# Mutating an antibody Fv against a DUF4325 domain-containing protein

The target is a DUF4325 domain-containing protein from Burkholderiales.

Target sequence: MSKMIKIATDFSEAPAGRFYDDGPFPGAKFRDEILVPAIREYESVLIDLDGTAGYGSSFLEEAFGGAVRLMKLSVAAASAAIKFKSSDESLVMEIQTYIRDAAAS

Starting Fv, with heavy (HC) and light (LC) chains each numbered sequentially: VH: QVQLVQSGAEVKKPGASVKLSCKASGYDFDDYLAHWVRQAPGQSLEWLGWIDPGIGFTQYSQKFQDRVTITRDTSARTSYMELSSLRSGDTAVYFCARDNEDSEDPLIEYWGKGTLVTVSS VL: DIQMTQSPDSLAVSLGERATINCKSSQSLSDSWNQVDDLAWYQQKPGQPPKVLIYWASKRASGVPDRFSASGSGTDFTLTISSLQAADVAVYYCHQYFFQPLTFGQGTKVEIK

Backbone model:
């Protein structure tokens, strides 16, 4: 069973910040409450990145890089478990960098 | 050269369990996903799941999630697949396989020779 | 689940002639991660495991002869054997590795006419 997560509707239209102290919808909250539980529960997770006011690098790095660190995922495991839908190709490429860097640490 | 050596054929009765093994050589076992895939006689291939041997993390096809368990023994460079509550429809050749190192995707590239499991009453 | 449907189920082709196999997925296989389509083609001979021929929809795996080629994107994909040889008699499967569960087409049996 696959899970679609649209960040704009399932989390926030304006996600921002890295840690819980940075505001109401930081990357750590998305990681802990939505992303990691979905990776553990479903066969596949599709992340729809469209429809927000944008993303800061600290949000993306903590959400996705943070998930890789917490679960100790390899790049192969992360790529298998997490897929992306985005009208902005550069956004997915940025997330790839965070995942690769987190897997290497 | 990558080699995957699978355990021998099994004959089981309905309701039993089977545990198959797959010993890896020629690569760093911890660095690649180990897949399990089956093929019933005259039918297509059916993916069961994979394990990341470095950390023991698994993902399973939902169809099999309540009956399949994939494990590993890293010191023995061996993955295992156990299927419980066997039924005649589980008669198949069971393959272990390794993913492709070039694609960063779960592309299955290297295959064992397969293990026939026959479930008959 | 992404369903993979091949056509035809079987085909008979004279030696040296072109064989064409089509594959359709129920969802797009376009992957933003690598900017490729996560579609592979496998060849399987009796009593043997599958052998990957093509991945990323069109890239030949190492050691695969030039007579094998493939094209397509999104949901529609094609494998072509430009000049069929006796060694090409096999069952061919398309396979998607975009979304789990990983799934295979029902297979196309290629025979010599």
């Amino acid at each position: 069973m696959s899970k679609m997560i649209k960040i704009a509707t399932d989390f926030s239209e304006a996600p921002a910040g890295r840690f819980y102290d940075d505001g109401p919808f930081p990357g750590a909250k998305f990681r802990d409450e939505i992303l990691v539980p979905a990776i553990r529960e479903y066969e596949s997770v599709l992340i729809d990145l469209d429809g927000t006011a944008g993303y800061g690098s600290s949000f993306l790095e903590e959400a996705f890089g943070g998930a890789v660190r917490l679960m100790k995922l390899s790049v192969a495991a992360a790529s298998a478990a997490i897929k992306f839908k985005s009208s902005d190709e550069s956004l997915v490429m940025e997330i790839q960098t965070y995942i690769r860097d987190a897997a290497a640490s | 050269q990558v080699q995957l050596v699978q355990s021998g054929a099994e004959v089981k009765k309905p309701g039993a369990s089977v545990k198959l093994s797959c010993k890896a050589s020629g690569y760093d076992f911890d660095d690649y996903l180990a897949h399990w895939v089956r093929q019933a006689p005259g039918q297509s291939l059916e993916w069961l799941g994979w394990i990341d041997p470095g950390i023991g993390f698994t993902q399973y096809s939902q169809k099999f999630q309540d009956r399949v368990t994939i494990t590993r023994d890293t010191s023995a460079r061996t993955s295992y697949m156990e299927l419980s509550s066997l039924r005649s429809g589980d008669t198949a050749v069971y393959f272990c396989a390794r993913d492709n190192e070039d694609s960063e995707d779960p592309l299955i590239e290297y295959w064992g020779k397969g293990t026939l499991v026959t479930v008959s009453s | 689940d992404i369903q993979m449907t091949q056509s035809p189920d079987s085909l008979a082709v004279s030696l040296g002639e072109r064989a064409t196999i089509n594959c359709k997925s129920s969802q797009s296989l376009s992957d933003s991660w690598n900017q490729v389509d996560d579609l592979a083609w496998y060849q399987q001979k009796p009593g043997q495991p599958p052998k990957v021929l093509i991945y990323w929809a069109s890239k030949r795996a190492s050691g695969v002869p030039d007579r094998f080629s493939a094209s397509g994107s999104g949901t529609d994909f094609t494998l072509t054997i430009s000049s069929l040889q006796a060694a090409d008699v096999a069952v061919y499967y398309c396979h998607q590795y975009f979304f789990q569960p990983l799934t295979f087409g029902q297979g196309t049996k290629v025979e010599i006419k």

All structures and binding outcomes here are computational estimates, and none has been measured.

## Round 1: LC Q100N

Problem: LC Gln100 hydrogen-bonds with target Glu43 and Ser44 and rests against Ala80. What happens if it loses one methylene?

Solution: Computed binding goes down, so the starting design remains the incumbent. LC Asn100 holds target Glu43 but loses Ser44 and Ala80, suggesting that the longer amide spans this site better.

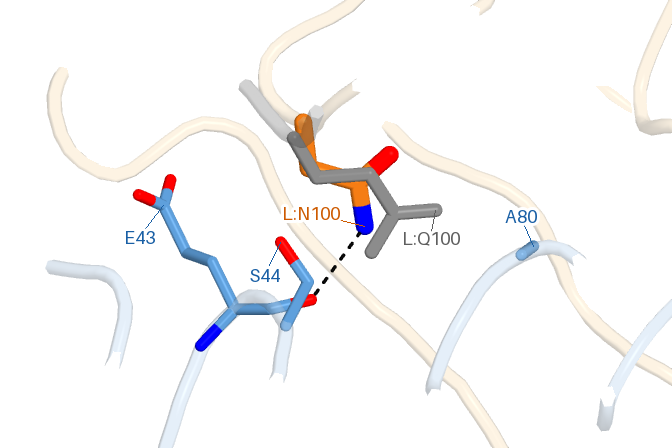
LC Q100N, with the old side chain gray, the new one orange, and target Glu43, Ser44 and Ala80 blue. Here and below, any dashes link polar atoms that lie close in one sampled model; only those that persist from model to model count as bonds in the text.

## Round 2: LC S30Y

Problem: LC Ser30, in CDR-L1, has no lasting contact with the target. What does a tyrosine do here?

Solution: The modelled interface improves, and the mutation joins the incumbent. LC Tyr30 lies against target Glu89 and hydrogen-bonds to it. The ring probably carries its hydroxyl across a gap that serine cannot bridge.

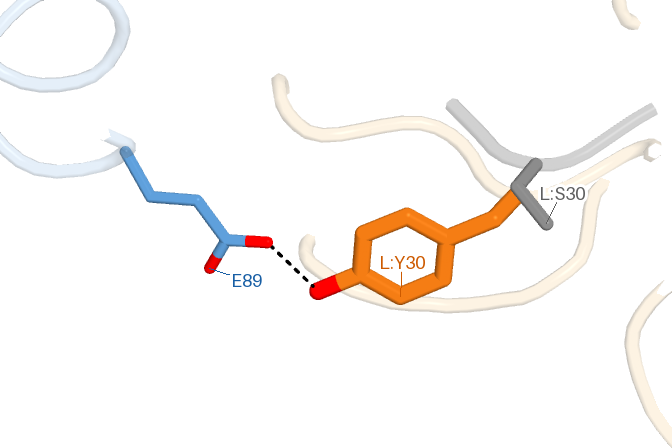
LC S30Y beside target Glu89.

## Round 3: HC L33V, HC F57Y and LC P101G

Problem: HC Leu33 touches target Ala76 and Ala77, HC Phe57 meets Ile39, Met71 and Leu73, and LC Pro101 adjoins the Glu43 site. How does replacing all three fare?

Solution: Computed binding falls sharply, and the incumbent stays. No reliable bound arrangement emerges, so contacts cannot explain the loss or assign it to one mutation.

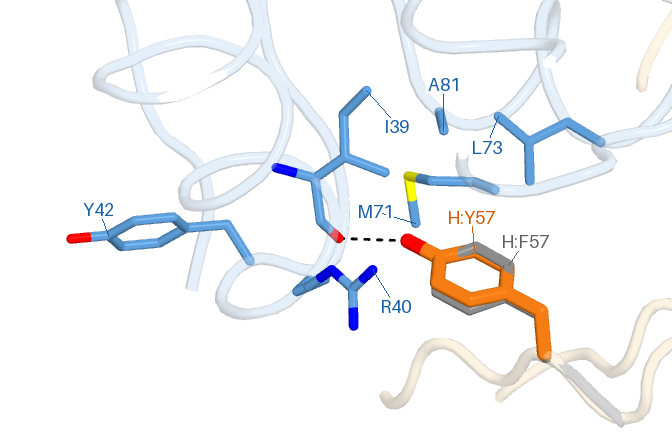
HC F57Y among target residues including Ile39, Met71 and Leu73.

## Round 4: HC E104D

Problem: HC Glu104, in CDR-H3, forms a salt bridge with target Arg100, touches Val75 and bonds to Ser79 through its backbone. Does the acid's length matter?

Solution: Computed binding holds level, and the incumbent keeps glutamate. HC Asp104 gives up packing against target Val75 and Arg100 but retains both polar links, which may be enough.

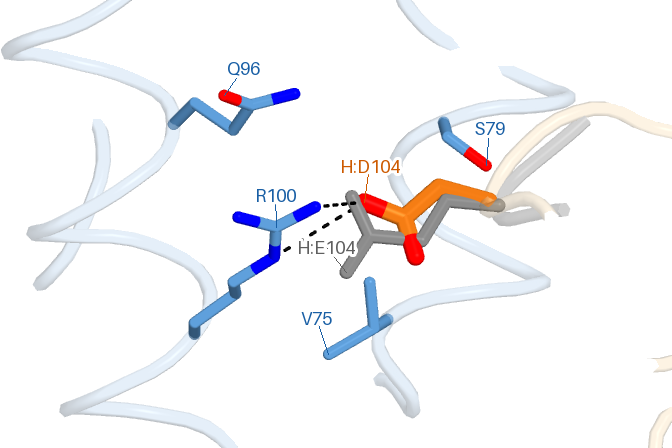
HC E104D with target Val75, Ser79, Gln96 and Arg100.

## Round 5: HC F57W

Problem: HC Phe57, in CDR-H2, covers the hydrophobic target residues Ile39, Met71 and Leu73. What follows from a larger ring?

Solution: The complex is predicted to be about as stable, and the mutation is not kept. HC Trp57 adds target Ala77 and Ala81, while HC Gln59 loses Ala81, so the gain may be partly an exchange.

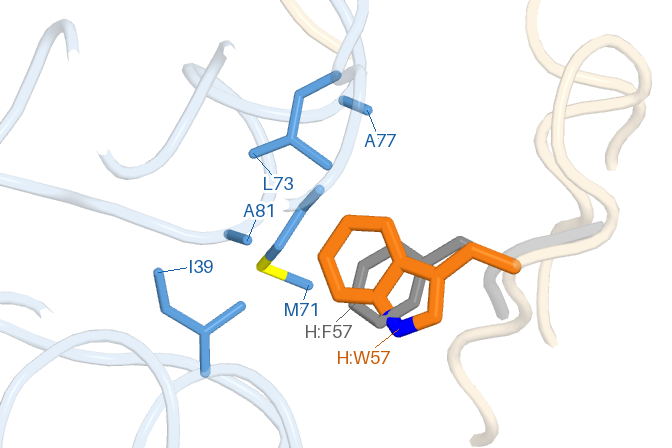
HC F57W with target Ile39, Met71, Leu73, Ala77 and Ala81.

## Round 6: HC L33R

Problem: HC Leu33, in CDR-H1, sits against Ala76 and Ala77 on a target helix. How does a long, charged side chain compare?

Solution: The modelled interface deteriorates badly, and leucine stays. HC Arg33 bonds to the backbone of target Ala76 but loses Ala77. One hydrogen bond probably cannot repay the cost of burying a charge against methyl groups.

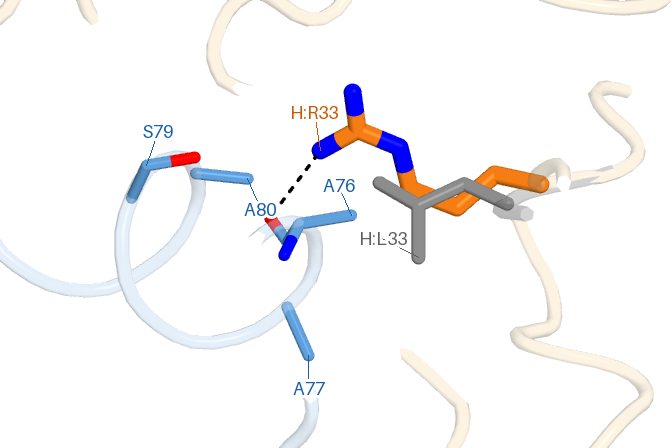
HC L33R facing target Ala76, Ala77, Ser79 and Ala80.

## Round 7: HC D52P

Problem: HC Asp52 hydrogen-bonds to target Ser74 and touches Ala77. What is the effect of proline?

Solution: It is predicted to destabilize the complex greatly and is discarded. The binder cannot be placed with confidence, so any reason is tentative: proline's side chain cannot hydrogen-bond, and its ring may distort CDR-H2.

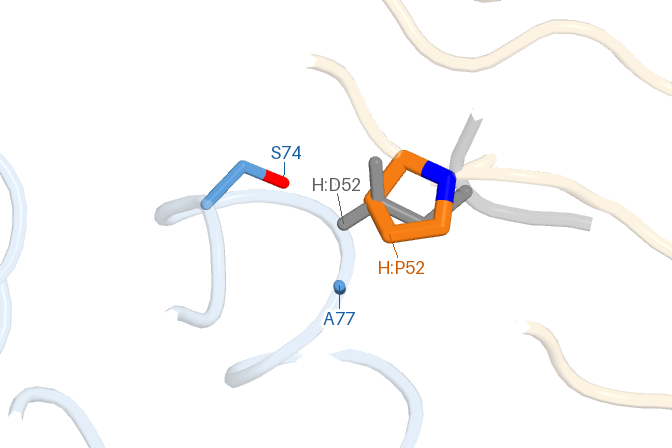
HC D52P with target Ser74 and Ala77.

## Round 8: LC F99L

Problem: LC Phe99, in CDR-L3, contacts target Ser2, Ser44, Leu46 and Lys83. What does a smaller hydrophobic residue bring?

Solution: Computed binding goes up substantially, giving a new incumbent. LC Leu99 touches only target Lys83, while LC Ser32 gains a bond to the Phe84 backbone and HC Gln62 packs against Glu43. Local contacts do not explain the gain, though less bulk may let neighbouring loops settle.

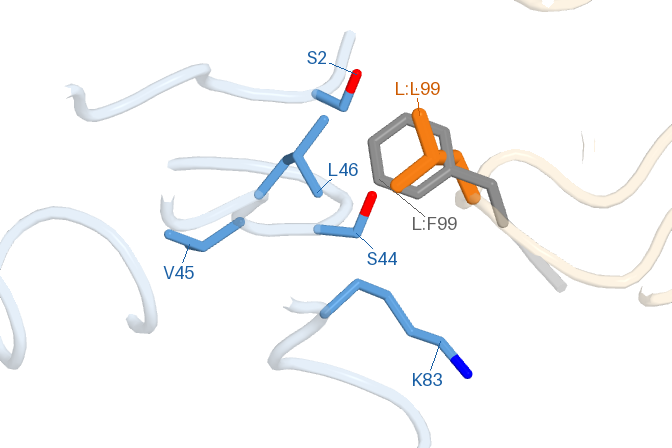
LC F99L near target Ser2, Ser44, Leu46 and Lys83.

## Round 9: HC D52Q

Problem: HC Asp52 still engages target Ser74 and Ala77. How does a longer, neutral amide compare?

Solution: Predicted binding is essentially unchanged, and the incumbent stands. HC Gln52 bonds to the backbones of target Lys72 and Ser74 and touches Leu73. Losses elsewhere, including HC Ile55's contact with Leu73, may offset this.

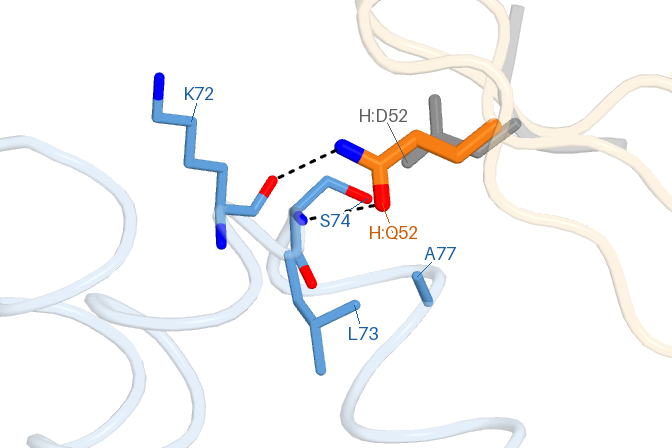
HC D52Q alongside target Lys72, Leu73, Ser74 and Ala77.

## Round 10: HC L33Y

Problem: HC Leu33 covers target Ala76 and Ala77. What if an uncharged aromatic takes its place?

Solution: Computed binding drops steeply, so leucine remains. HC Tyr33 touches both alanines and bonds to target Ser74 and the Ala77 backbone, but HC Asp52 and HC Ile55 lose packing. The ring plausibly crowds its neighbours.

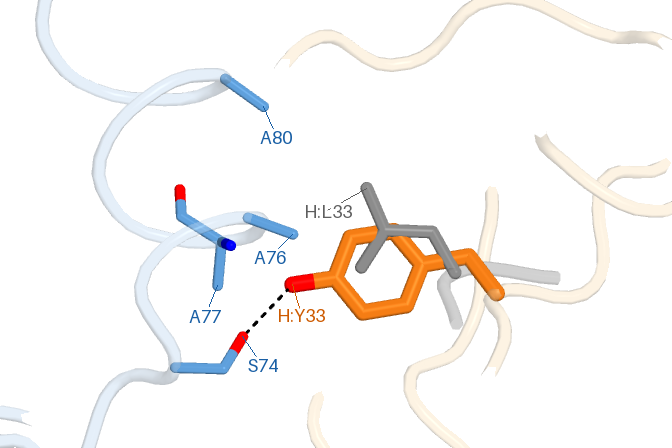
HC L33Y with target Ser74, Ala76, Ala77 and Ala80.

## Round 11: LC S32E

Problem: LC Ser32 bonds to the backbone of target Phe84 and touches Val92. What does glutamate change?

Solution: The modelled interface is neither better nor worse, and serine is retained. LC Glu32 rests against both target residues, perhaps compensating for the lost backbone bond and for LC Tyr30's lost bond to Glu89.

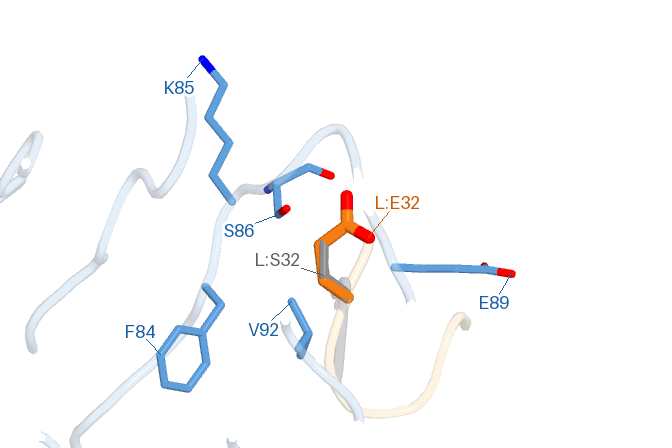
LC S32E near target Phe84, Glu89 and Val92.

## Round 12: HC L33I, HC D99I and HC E104T

Problem: HC Leu33 contacts target Ala76 and Ala77, HC Asp99 grazes Ala76, and HC Glu104 meets Val75 and Arg100. How do three β-branched replacements fare?

Solution: Together they are predicted to destabilize the complex, and none is kept. HC Ile33 loses target Ala77, HC Ile99 finds no consistent partner, and HC Thr104 keeps Val75 without the salt bridge. Any of these could contribute.

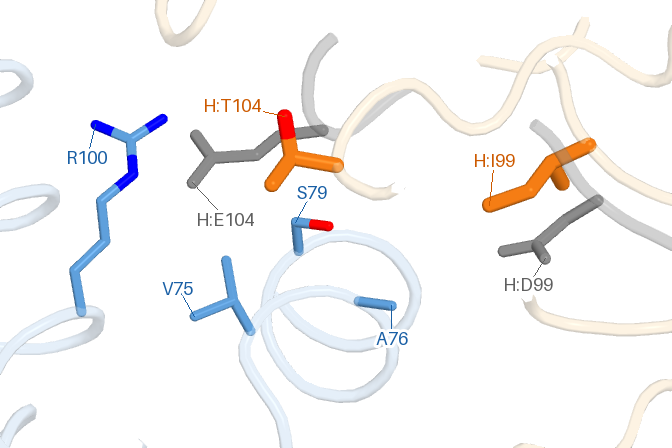
HC E104T and HC D99I with target Val75, Ala76, Ser79 and Arg100.

## Round 13: HC D52Q, HC S103P and LC W33T

Problem: HC Asp52 engages target Ser74 and Ala77, HC Ser103 lacks a regular partner, and LC Trp33 spreads over Ser79, Phe84, Gln96 and Ile99. What is the net effect of changing them?

Solution: The modelled interface improves, and all three enter the incumbent. HC Gln52 bonds to the backbones of target Lys72 and Ser74, HC Pro103 meets Val75 and Ala76, and LC Thr33 keeps only Gln96. The backbones of LC Tyr97 and LC Phe98 gain bonds to target Lys83. Since HC D52Q alone is neutral, the gain probably needs at least one of the other mutations.

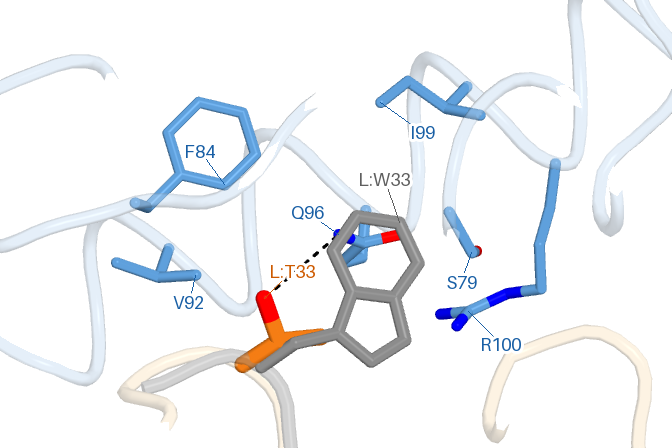
LC W33T among target residues including Ser79, Phe84, Gln96 and Ile99.

## Round 14: HC E104L, LC S32A and LC Q35R

Problem: HC Glu104 pairs with target Arg100, LC Ser32 bonds to Phe84, and LC Gln35 bonds to Glu89. What comes of altering these polar links?

Solution: Computed binding barely moves, leaving the incumbent in place. HC Leu104 keeps only target Val75, LC Ala32 merely brushes the surface, and LC Arg35 forms a salt bridge with Glu89. One ion pair may substitute for another.

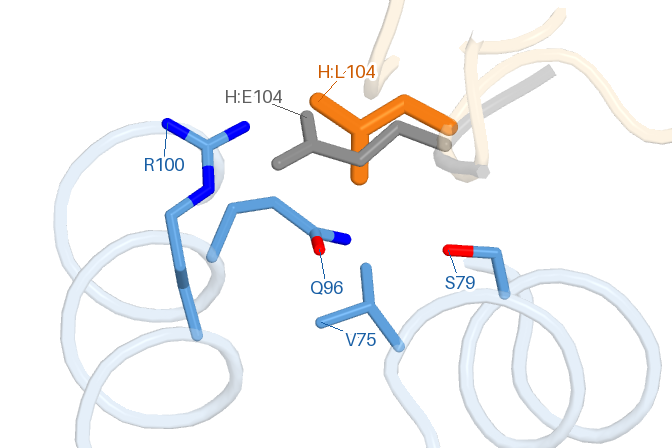
HC E104L with target Val75, Ser79, Gln96 and Arg100.

## Round 15: HC N100S, HC P106L and LC Q100N

Problem: HC Asn100 has no persistent target contact, HC Pro106 touches target Ala80, and LC Gln100 holds Glu43 and Ser44. How does this combination perform?

Solution: The modelled interface deteriorates, and the set is dropped. HC Ser100 remains unengaged, HC Leu106 adds target Ala76 and Ser79, and LC Asn100 adds Ser2, while bonds elsewhere to target Met1 and Lys83 disappear. Round 1 makes LC Q100N a suspect, but its share is not isolated here.

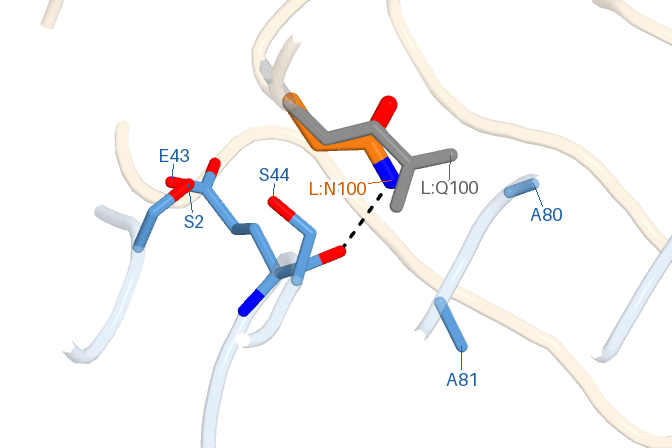
LC Q100N near target Ser2, Glu43, Ser44 and Ala80.

## Round 16: LC L99N

Problem: LC Leu99 lies against target Lys83. What does a polar residue of similar size do?

Solution: Computed binding goes down heavily, and the incumbent keeps leucine. LC Asn99 bonds to target Ser44 but leaves Lys83, with which LC Tyr97 and LC Phe98 also lose contacts. Lysine's hydrocarbon stem seems to need a nonpolar neighbour.

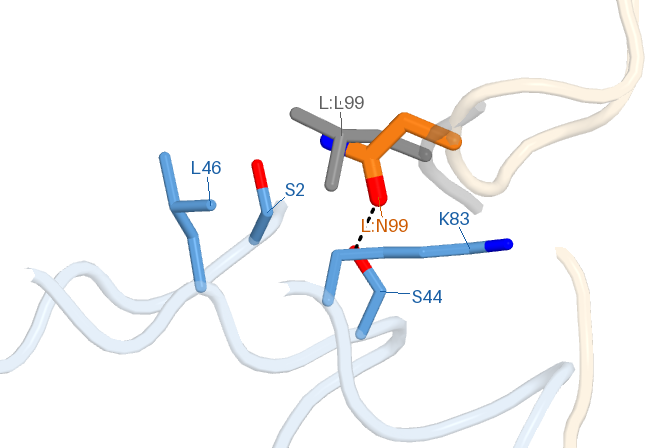
LC L99N with target Ser2, Ser44, Leu46 and Lys83.

## Round 17: HC I55T

Problem: HC Ile55 touches Lys72 in a target loop. Does a smaller, more polar side chain make a difference?

Solution: Predicted stability is about the same, and the mutation is not adopted. HC Thr55 still touches target Lys72, and HC Gln52 gains a bond to Ser74, suggesting that isoleucine's extra hydrophobic surface is dispensable.

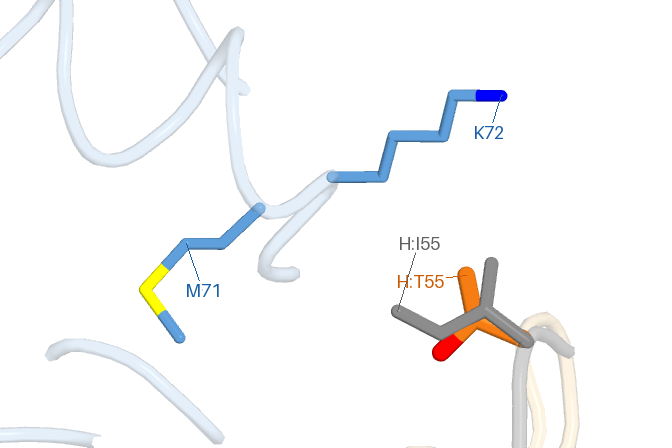
HC I55T beside target Met71 and Lys72.

## The design with HC D52Q, HC S103P, LC S30Y, LC W33T and LC F99L

The incumbent from round 13 is the best overall. Its interface is confidently modelled, and its computed binding is far above that of the start.

Final sequence: VH: QVQLVQSGAEVKKPGASVKLSCKASGYDFDDYLAHWVRQAPGQSLEWLGWIQPGIGFTQYSQKFQDRVTITRDTSARTSYMELSSLRSGDTAVYFCARDNEDPEDPLIEYWGKGTLVTVSS VL: DIQMTQSPDSLAVSLGERATINCKSSQSLYDSTNQVDDLAWYQQKPGQPPKVLIYWASKRASGVPDRFSASGSGTDFTLTISSLQAADVAVYYCHQYFLQPLTFGQGTKVEIK

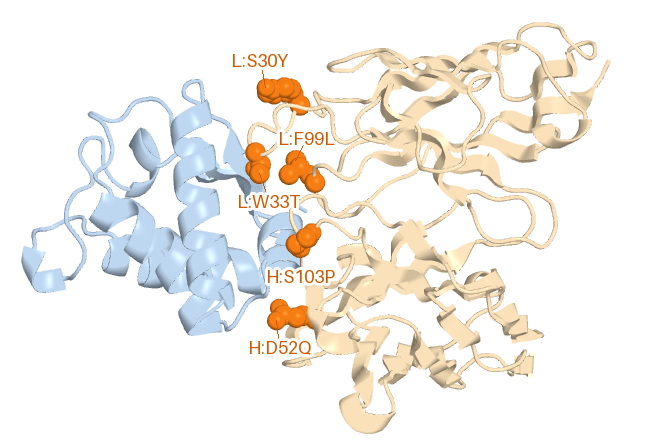
The whole final complex, with the target pale blue, the binder pale orange and the mutated side chains as orange spheres.

## What the predictions favor

Against target Ala76 and Ala77, the predictions favor HC Leu33, with HC Trp50, HC Pro103 and HC Pro106 supplying further nonpolar contact along the same helix. Target Met71 and Leu73 accept either phenylalanine or tryptophan at HC position 57. Beside target Lys83, LC position 99 does best with leucine, which is hydrophobic without the bulk of a ring.

The polar sites appear to reward reach: LC Tyr30 for target Glu89, and LC Gln100 for target Glu43 and Ser44. Near target Ser74, HC position 52 suits a hydrogen-bonding side chain, either aspartate or glutamine. HC positions 55 and 104 and LC position 32 tolerate some variation.

The predictions argue against arginine or tyrosine at HC position 33, proline at HC position 52, and asparagine at LC positions 99 and 100. Several of these add a hydrogen bond yet lower computed binding, so preserving a close nonpolar fit at the target's alanines and Lys83 appears to come first.